A lone tryptophan lies among phenylalanine and tyrosine rings on the strands of a cold-shock protein from Nocardia, forming an aromatic patch bordered by charged residues. This surface was the target for a helical minibinder of 67 residues. All structures and binding outcomes described here were computed, and none was measured.

Target sequence: MTAPVSPRLGNESGIRELRSAATCSSVRCGRVIWYDAQKGFGYIDPDDDIGPVFVEYRSIEADGYRVLFADQRVEFSTARRPGGAEALAVRLL

Starting binder: GPRFDARRFRRLMRRAMRRDNLRAMVAVLRRAFQTARALGNGERERRELLAEAVPFLERMYEEHRAQ

In silico complex, binder last:
């Protein structure tokens, strides 16, 4: 069994199945609920149903303007904050 | 049935806000979005929910920043 926890490509030549690291991964997928481009914040609805996750401008990874639109599919990681989860490294899918 | 109830949503959100209970506000939002996904016209219900939720989301953000 592979899948050591590390490589996205497997160990260079072959991968097995699991994703022990991926199972513990901080990467989630979701759908943008709403985003206010003037104020630079919004919320994402994660697929795994953990509730709305806050996102702000500086956490959006984009080649151009850092904005989101309702219903866009996104990939992100989360961090715990006093008010709940916050999305980091948000990328459009 | 499981249709979006704006009056109940506002009541629960205002109660959570009066208690400064951000976790409760998130829980109310989570349940509301779960309900909207279960409805037969989920996109319409989701838009209605969003229209009701935005002022609370903006207020939560402004209060958080003010501290």
């Amino acid at each position: 069994m592979t899948a050591p926890v590390s490589p996205r490509l497997g160990n260079e030549s072959g991968i097995r199945e699991l994703r022990s690291a991926a199972t513990c991964s901080s990467v989630r997928c979701g759908r943008v609920i709403w985003y206010d481009a003037q104020k630079g914040f919004g919320y994402i609805d994660p697929d795994d149903d953990i509730g709305p996750v806050f996102v702000e401008y500086r956490s959006i990874e984009a080649d151009g303007y850092r904005v989101l639109f309702a219903d866009q599919r996104v990939e992100f990681s989360t961090a715990r904050r006093p008010g709940g989860a916050e999305a980091l490294a948000v990328r459009l899918l | 049935g499981p249709r979006f109830d704006a009056r109940r949503f506002r009541r629960l959100m205002r109660r959570a806000m009066r208690r400064d209970n951000l976790r409760a506000m998130v829980a109310v939002l989570r349940r509301a979005f779960q309900t909207a996904r279960a409805l037969g016209n989920g996109e319409r219900e989701r838009r209605e929910l969003l229209a009701e939720a935005v002022p609370f989301l903006e207020r939560m953000y402004e209060e958080h920043r003010a501290q």

Each variant carried one binder mutation and was compared with the parent, the best design up to that point. Only improvements were carried forward.

L22Q replaced a helix 2 leucine that rested against G83 in a target loop. The variant was predicted to keep its affinity. Glutamine only grazed G83, while binder F33 picked up target P52, suggesting that the loop contact was minor or easily compensated.

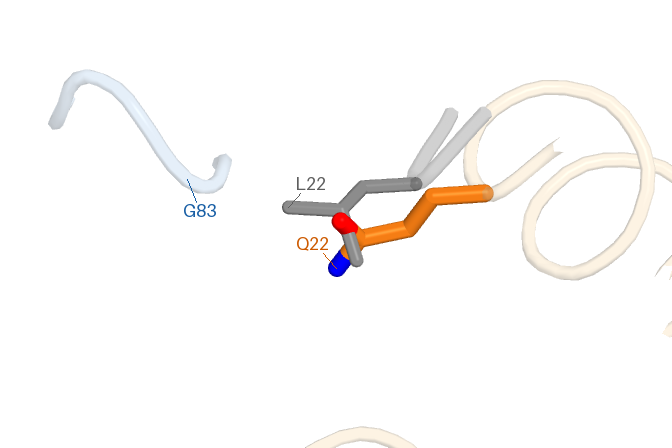
L22Q beside target G83, with the old side chain gray, the new one orange and the target residue blue. In every panel, a dashed line is a polar contact in that particular model; a bond that most other predictions lack is treated as absent in the text.

M13L altered a helix 1 methionine with no lasting target contact. Set against the parent, the variant was a far stronger binder in the prediction and became the new parent. Leucine also stayed off the target, but the pose shifted. Binder L22 moved from target G83 to Y43 and P52, binder R23 hydrogen-bonded to the target's I50 backbone, and binder L29 and R30 left target P52 and G51. The effect was presumably indirect, perhaps through packing among the helices.

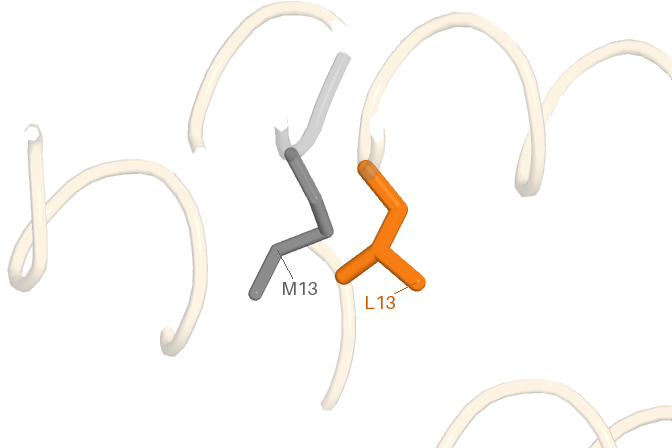
M13L, with the old binder superimposed on the new pose.

R37V removed a helix 2 arginine that had initially paired with target D45 and D49 but now lay near target R31. The modelled interface became far stronger, and the mutation was retained. Valine made no persistent contact, so the likely benefit was relief of repulsion between two positive charges.

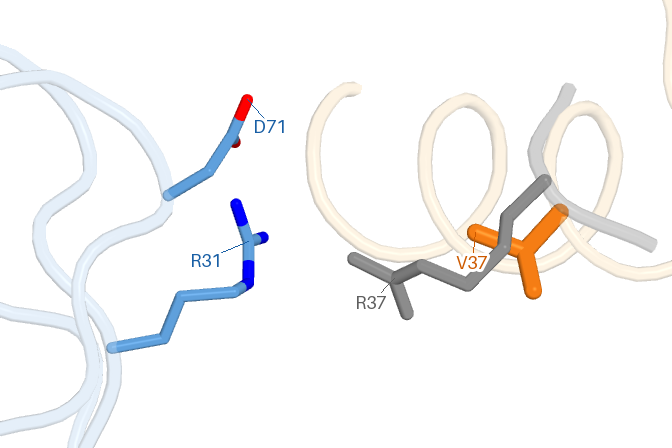
R37V with target R31 and D71.

E58W replaced a helix 3 glutamate that touched target W34 and formed a salt bridge with K39, although it also lay near the acidic D36. The variant lost much of its predicted affinity and was discarded. No reliable bound arrangement emerged, so crowding by the indole ring and loss of the charge pair remained only possible causes.

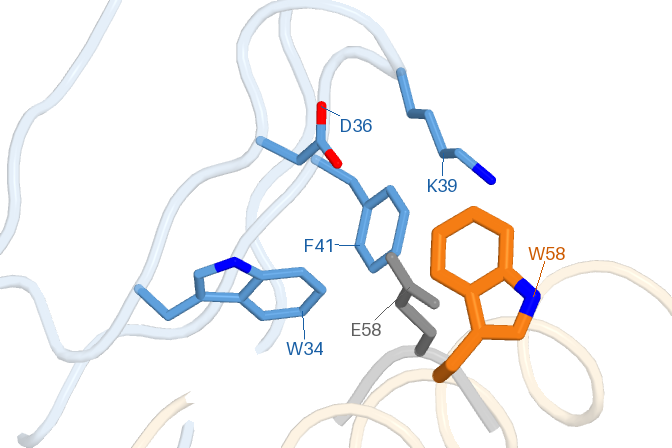
E58W with target W34, D36, K39 and F41.

Y61A shortened a helix 3 tyrosine that lay against target F41 and F54 and hydrogen-bonded through its backbone to target Y43. The variant was computed to be a stronger binder and became the parent. Alanine preserved those contacts and also packed against target W34 and Y43. Binder M60 engaged Y43 and binder E62 paired with target K39, although binder R65 lost its salt bridge to target E56. The small methyl group probably let the helix settle closer to the aromatic patch.

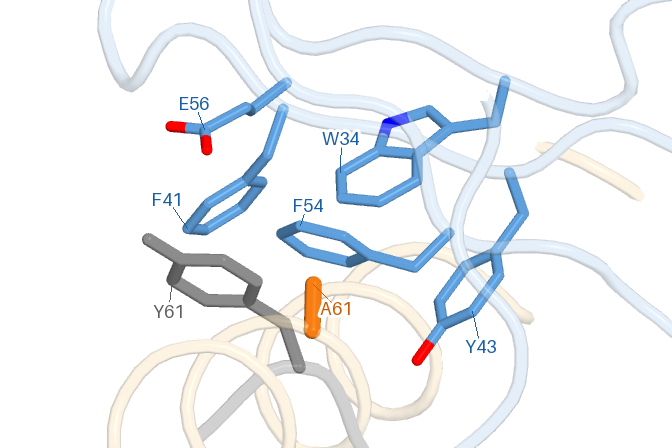
Y61A with target W34, F41, Y43, F54 and E56.

V54L enlarged a helix 3 valine that touched target W34. The predicted interface became neither stronger nor weaker. Leucine still met W34, while binder L57 lost contact with target Y43, so the extra carbon apparently brought no net benefit.

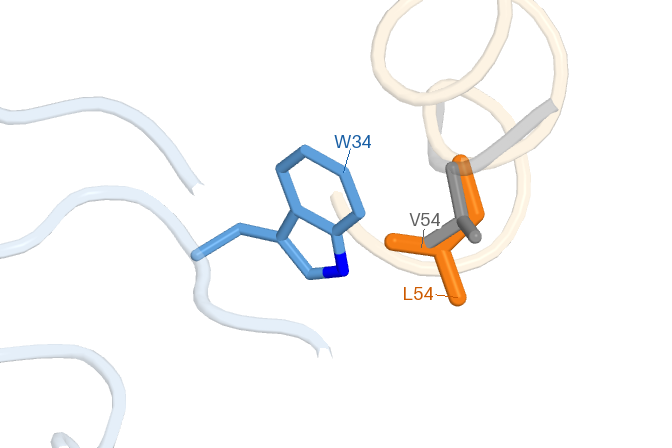
V54L beside target W34.

V54G removed the same valine side chain from beside target W34. The variant kept its expected affinity. Glycine hardly reached the ring, and contacts were redistributed: binder L50 gained W34 and L29 gained target I33, for example, whereas binder A61 lost W34. These exchanges may have balanced out.

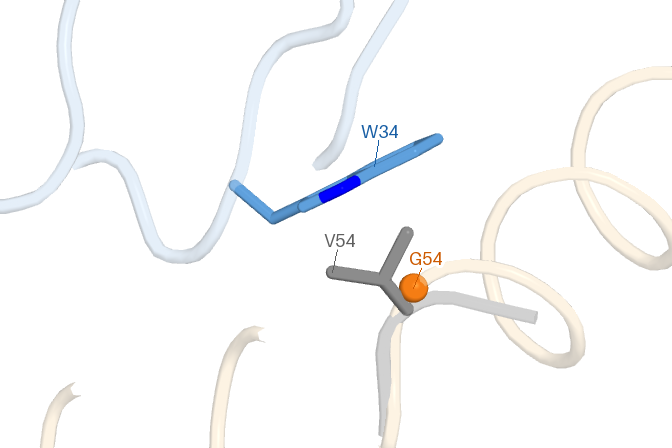
V54G beside target W34.

F33D put an acid in place of a helix 2 phenylalanine that leaned on target R31 and D71. The variant was modelled as an equivalent binder to the parent. Aspartate gave up that packing and sat near the negative D71, suggesting that this edge of the interface contributed little.

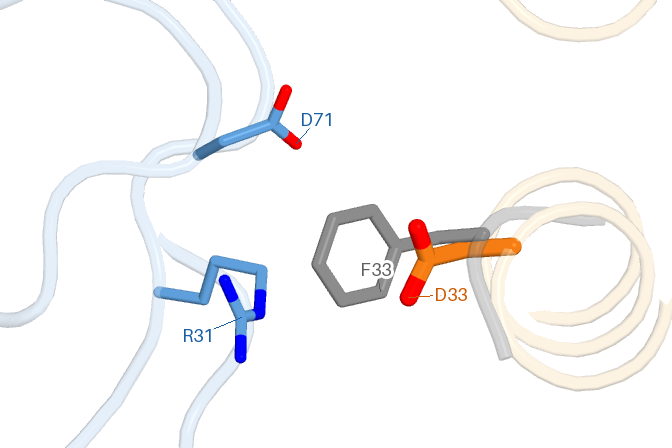
F33D with target R31 and D71.

L50D introduced a charge at a helix 3 leucine that only brushed target I33, W34 and A70. The computed strength of the interface stayed about the same. Aspartate lay near target D71, but a new salt bridge from binder R47 to D71 may have offset the repulsion.

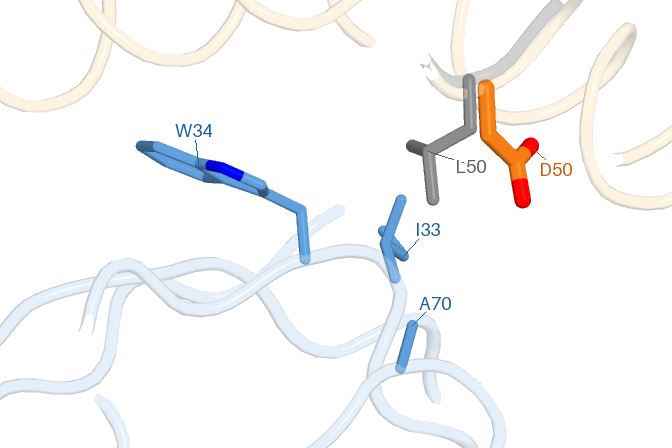
L50D with target I33, W34 and A70.

H64F replaced a helix 3 histidine that nestled against target F54, G83 and G84 and hydrogen-bonded to E86 and the G83 backbone. Predicted affinity fell sharply, and the parent was retained. The variant could not be placed on the target with confidence. Phenylalanine is larger and lacks histidine's ring nitrogens, so it probably fitted poorly where those hydrogen bonds had formed.

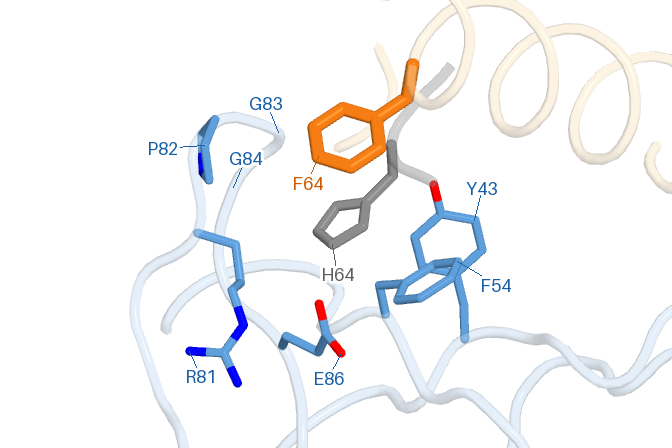
H64F with nearby target residues, including F54, G83, G84 and E86.

V54M exchanged the valine on target W34 for a longer, flexible side chain. Set against the parent, it was predicted to bind equally well. Methionine maintained the W34 contact, and binder L57 again lost target Y43. Together with leucine and glycine, this result implied that size mattered little at position 54.

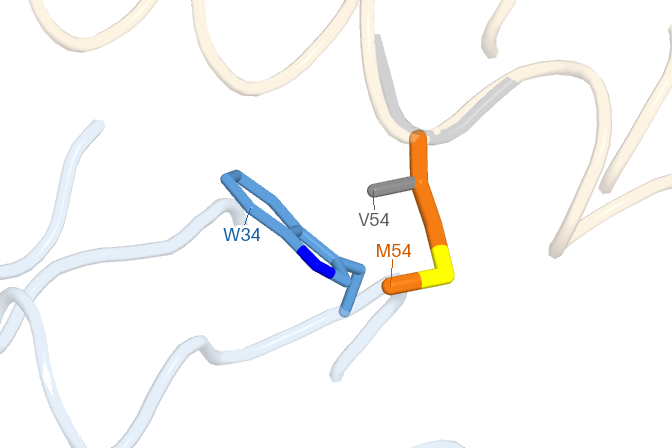
V54M beside target W34.

A61I enlarged the alanine seated among target W34, F41, Y43 and F54. Under this mutation the modelled interface became far weaker, and alanine stayed. No dependable pose was found. Since the larger tyrosine had been accommodated, though less well than alanine, size alone was an unlikely cause. Isoleucine branches next to the backbone and may have obstructed the close approach of the helix.

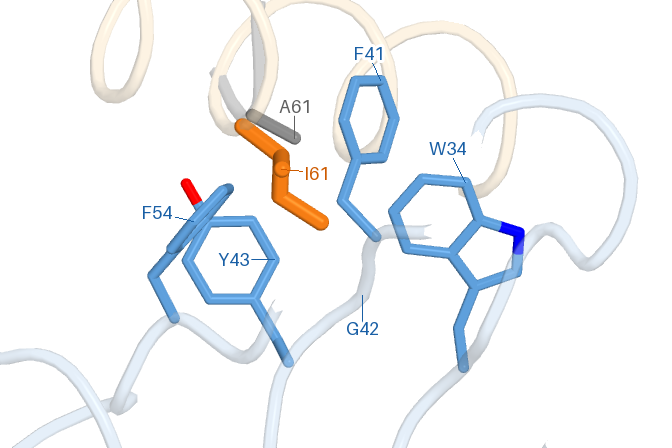
A61I with target W34, F41, G42, Y43 and F54.

R23Q neutralized a helix 2 arginine that touched target P52 and hydrogen-bonded to the backbone of D49 and I50. The variant retained its computed affinity. Glutamine kept only the P52 contact, so the hydrogen bonds apparently added little, as often happens where water competes for the same groups.

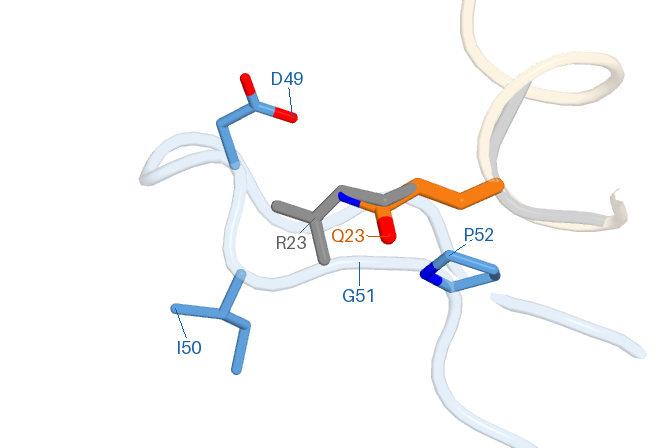
R23Q with target D49, I50, G51 and P52.

R46Y replaced a helix 3 arginine that paired with target D71 but also approached the positive R31. The variant was an equivalent binder in the prediction. Tyrosine hydrogen-bonded to target R31 and binder R47 took over the D71 salt bridge, which probably amounted to an even trade.

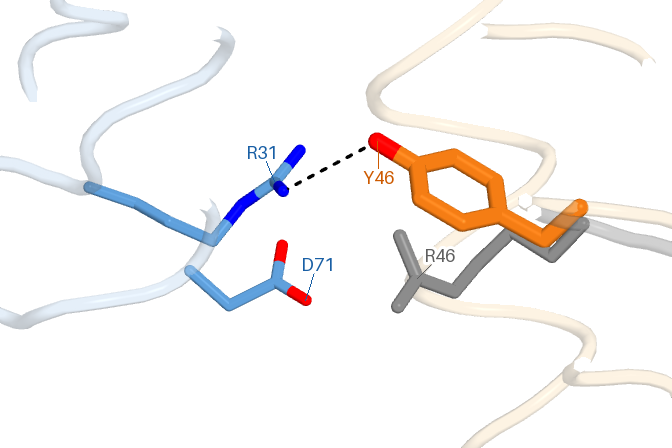
R46Y with target R31 and D71.

L22M changed the leucine that now lay against target Y43 and P52. The interface was expected to be neither stronger nor weaker. Methionine held both contacts, although binder R23, L57 and R65 lost contacts with target P52, Y43 and K39, respectively. Either hydrophobic side chain seemed adequate here.

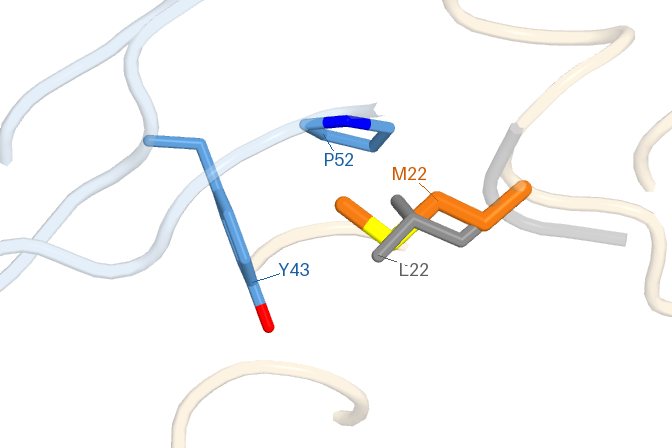
L22M with target Y43 and P52.

F33R substituted a positive residue for the phenylalanine on target R31 and D71. The variant kept its predicted affinity. Arginine packed against R31 despite their like charges. With aspartate also tolerated, this position appeared largely indifferent to charge.

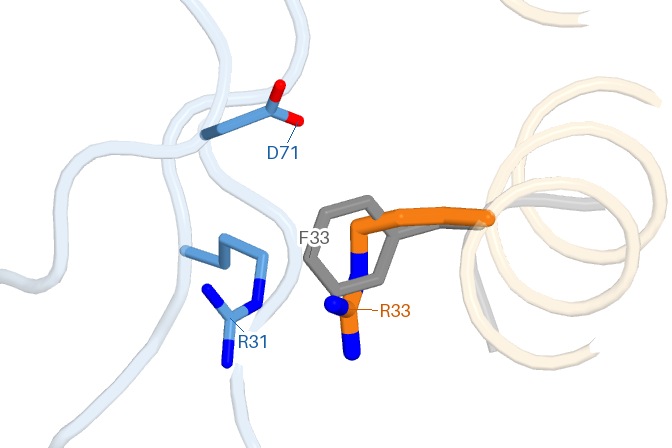
F33R with target R31 and D71.

R65M replaced an arginine near the end of helix 3 that lay on target F41 and hydrogen-bonded to the target's K39 backbone. The variant was computed to be a far weaker binder than the parent and was dropped. Methionine found no stable contact and the pose shifted, separating binder R23 from target I50 and P52, and binder L57 from target Y43. The hydrogen bond had disappeared without penalty in V54G, L50D and L22M, so arginine's value probably lay in its packing and polar character together.

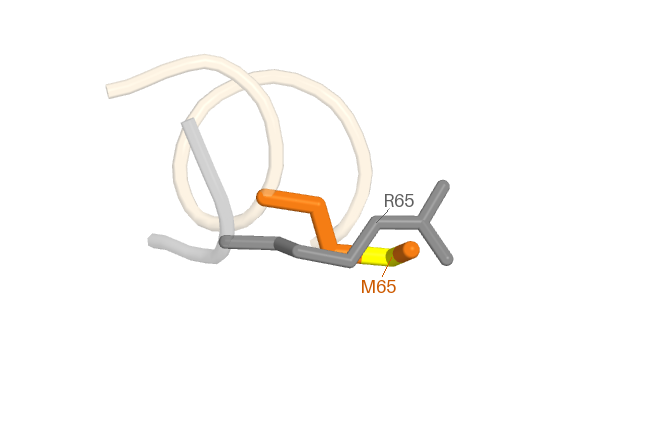
R65M, with the old binder superimposed on the new pose.

The best design was M13L+R37V+Y61A, predicted to bind far more strongly than the starting binder, with a confidently modelled interface.

Final binder: GPRFDARRFRRLLRRAMRRDNLRAMVAVLRRAFQTAVALGNGERERRELLAEAVPFLERMAEEHRAQ

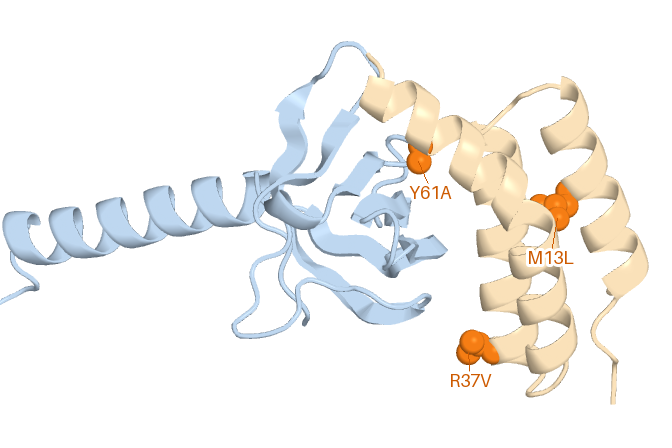
The final complex, with the target pale blue, the binder pale orange and the side chains of M13L+R37V+Y61A as orange spheres.

Overall, the predictions favored a binder that laid the end of helix 3 closely across target W34, F41, Y43 and F54. Alanine suited binder position 61 better than tyrosine and far better than isoleucine. Around it, the preferred residues combined packing with polarity: glutamate at 58 beside target W34, histidine at 64 reaching target G83 and E86, and arginine at 65 over target F41. The hydrophobic replacement tried at each was strongly disfavored.

Away from this core, the predictions favored leucine over methionine at binder position 13, and a neutral valine over arginine at 37, where a positive charge had faced target R31. Binder positions 22, 23, 33, 46, 50 and 54 tolerated every mutation tried. The changes to avoid were those that put a branched side chain at the center of the aromatic patch or stripped the polar groups from positions 58, 64 and 65.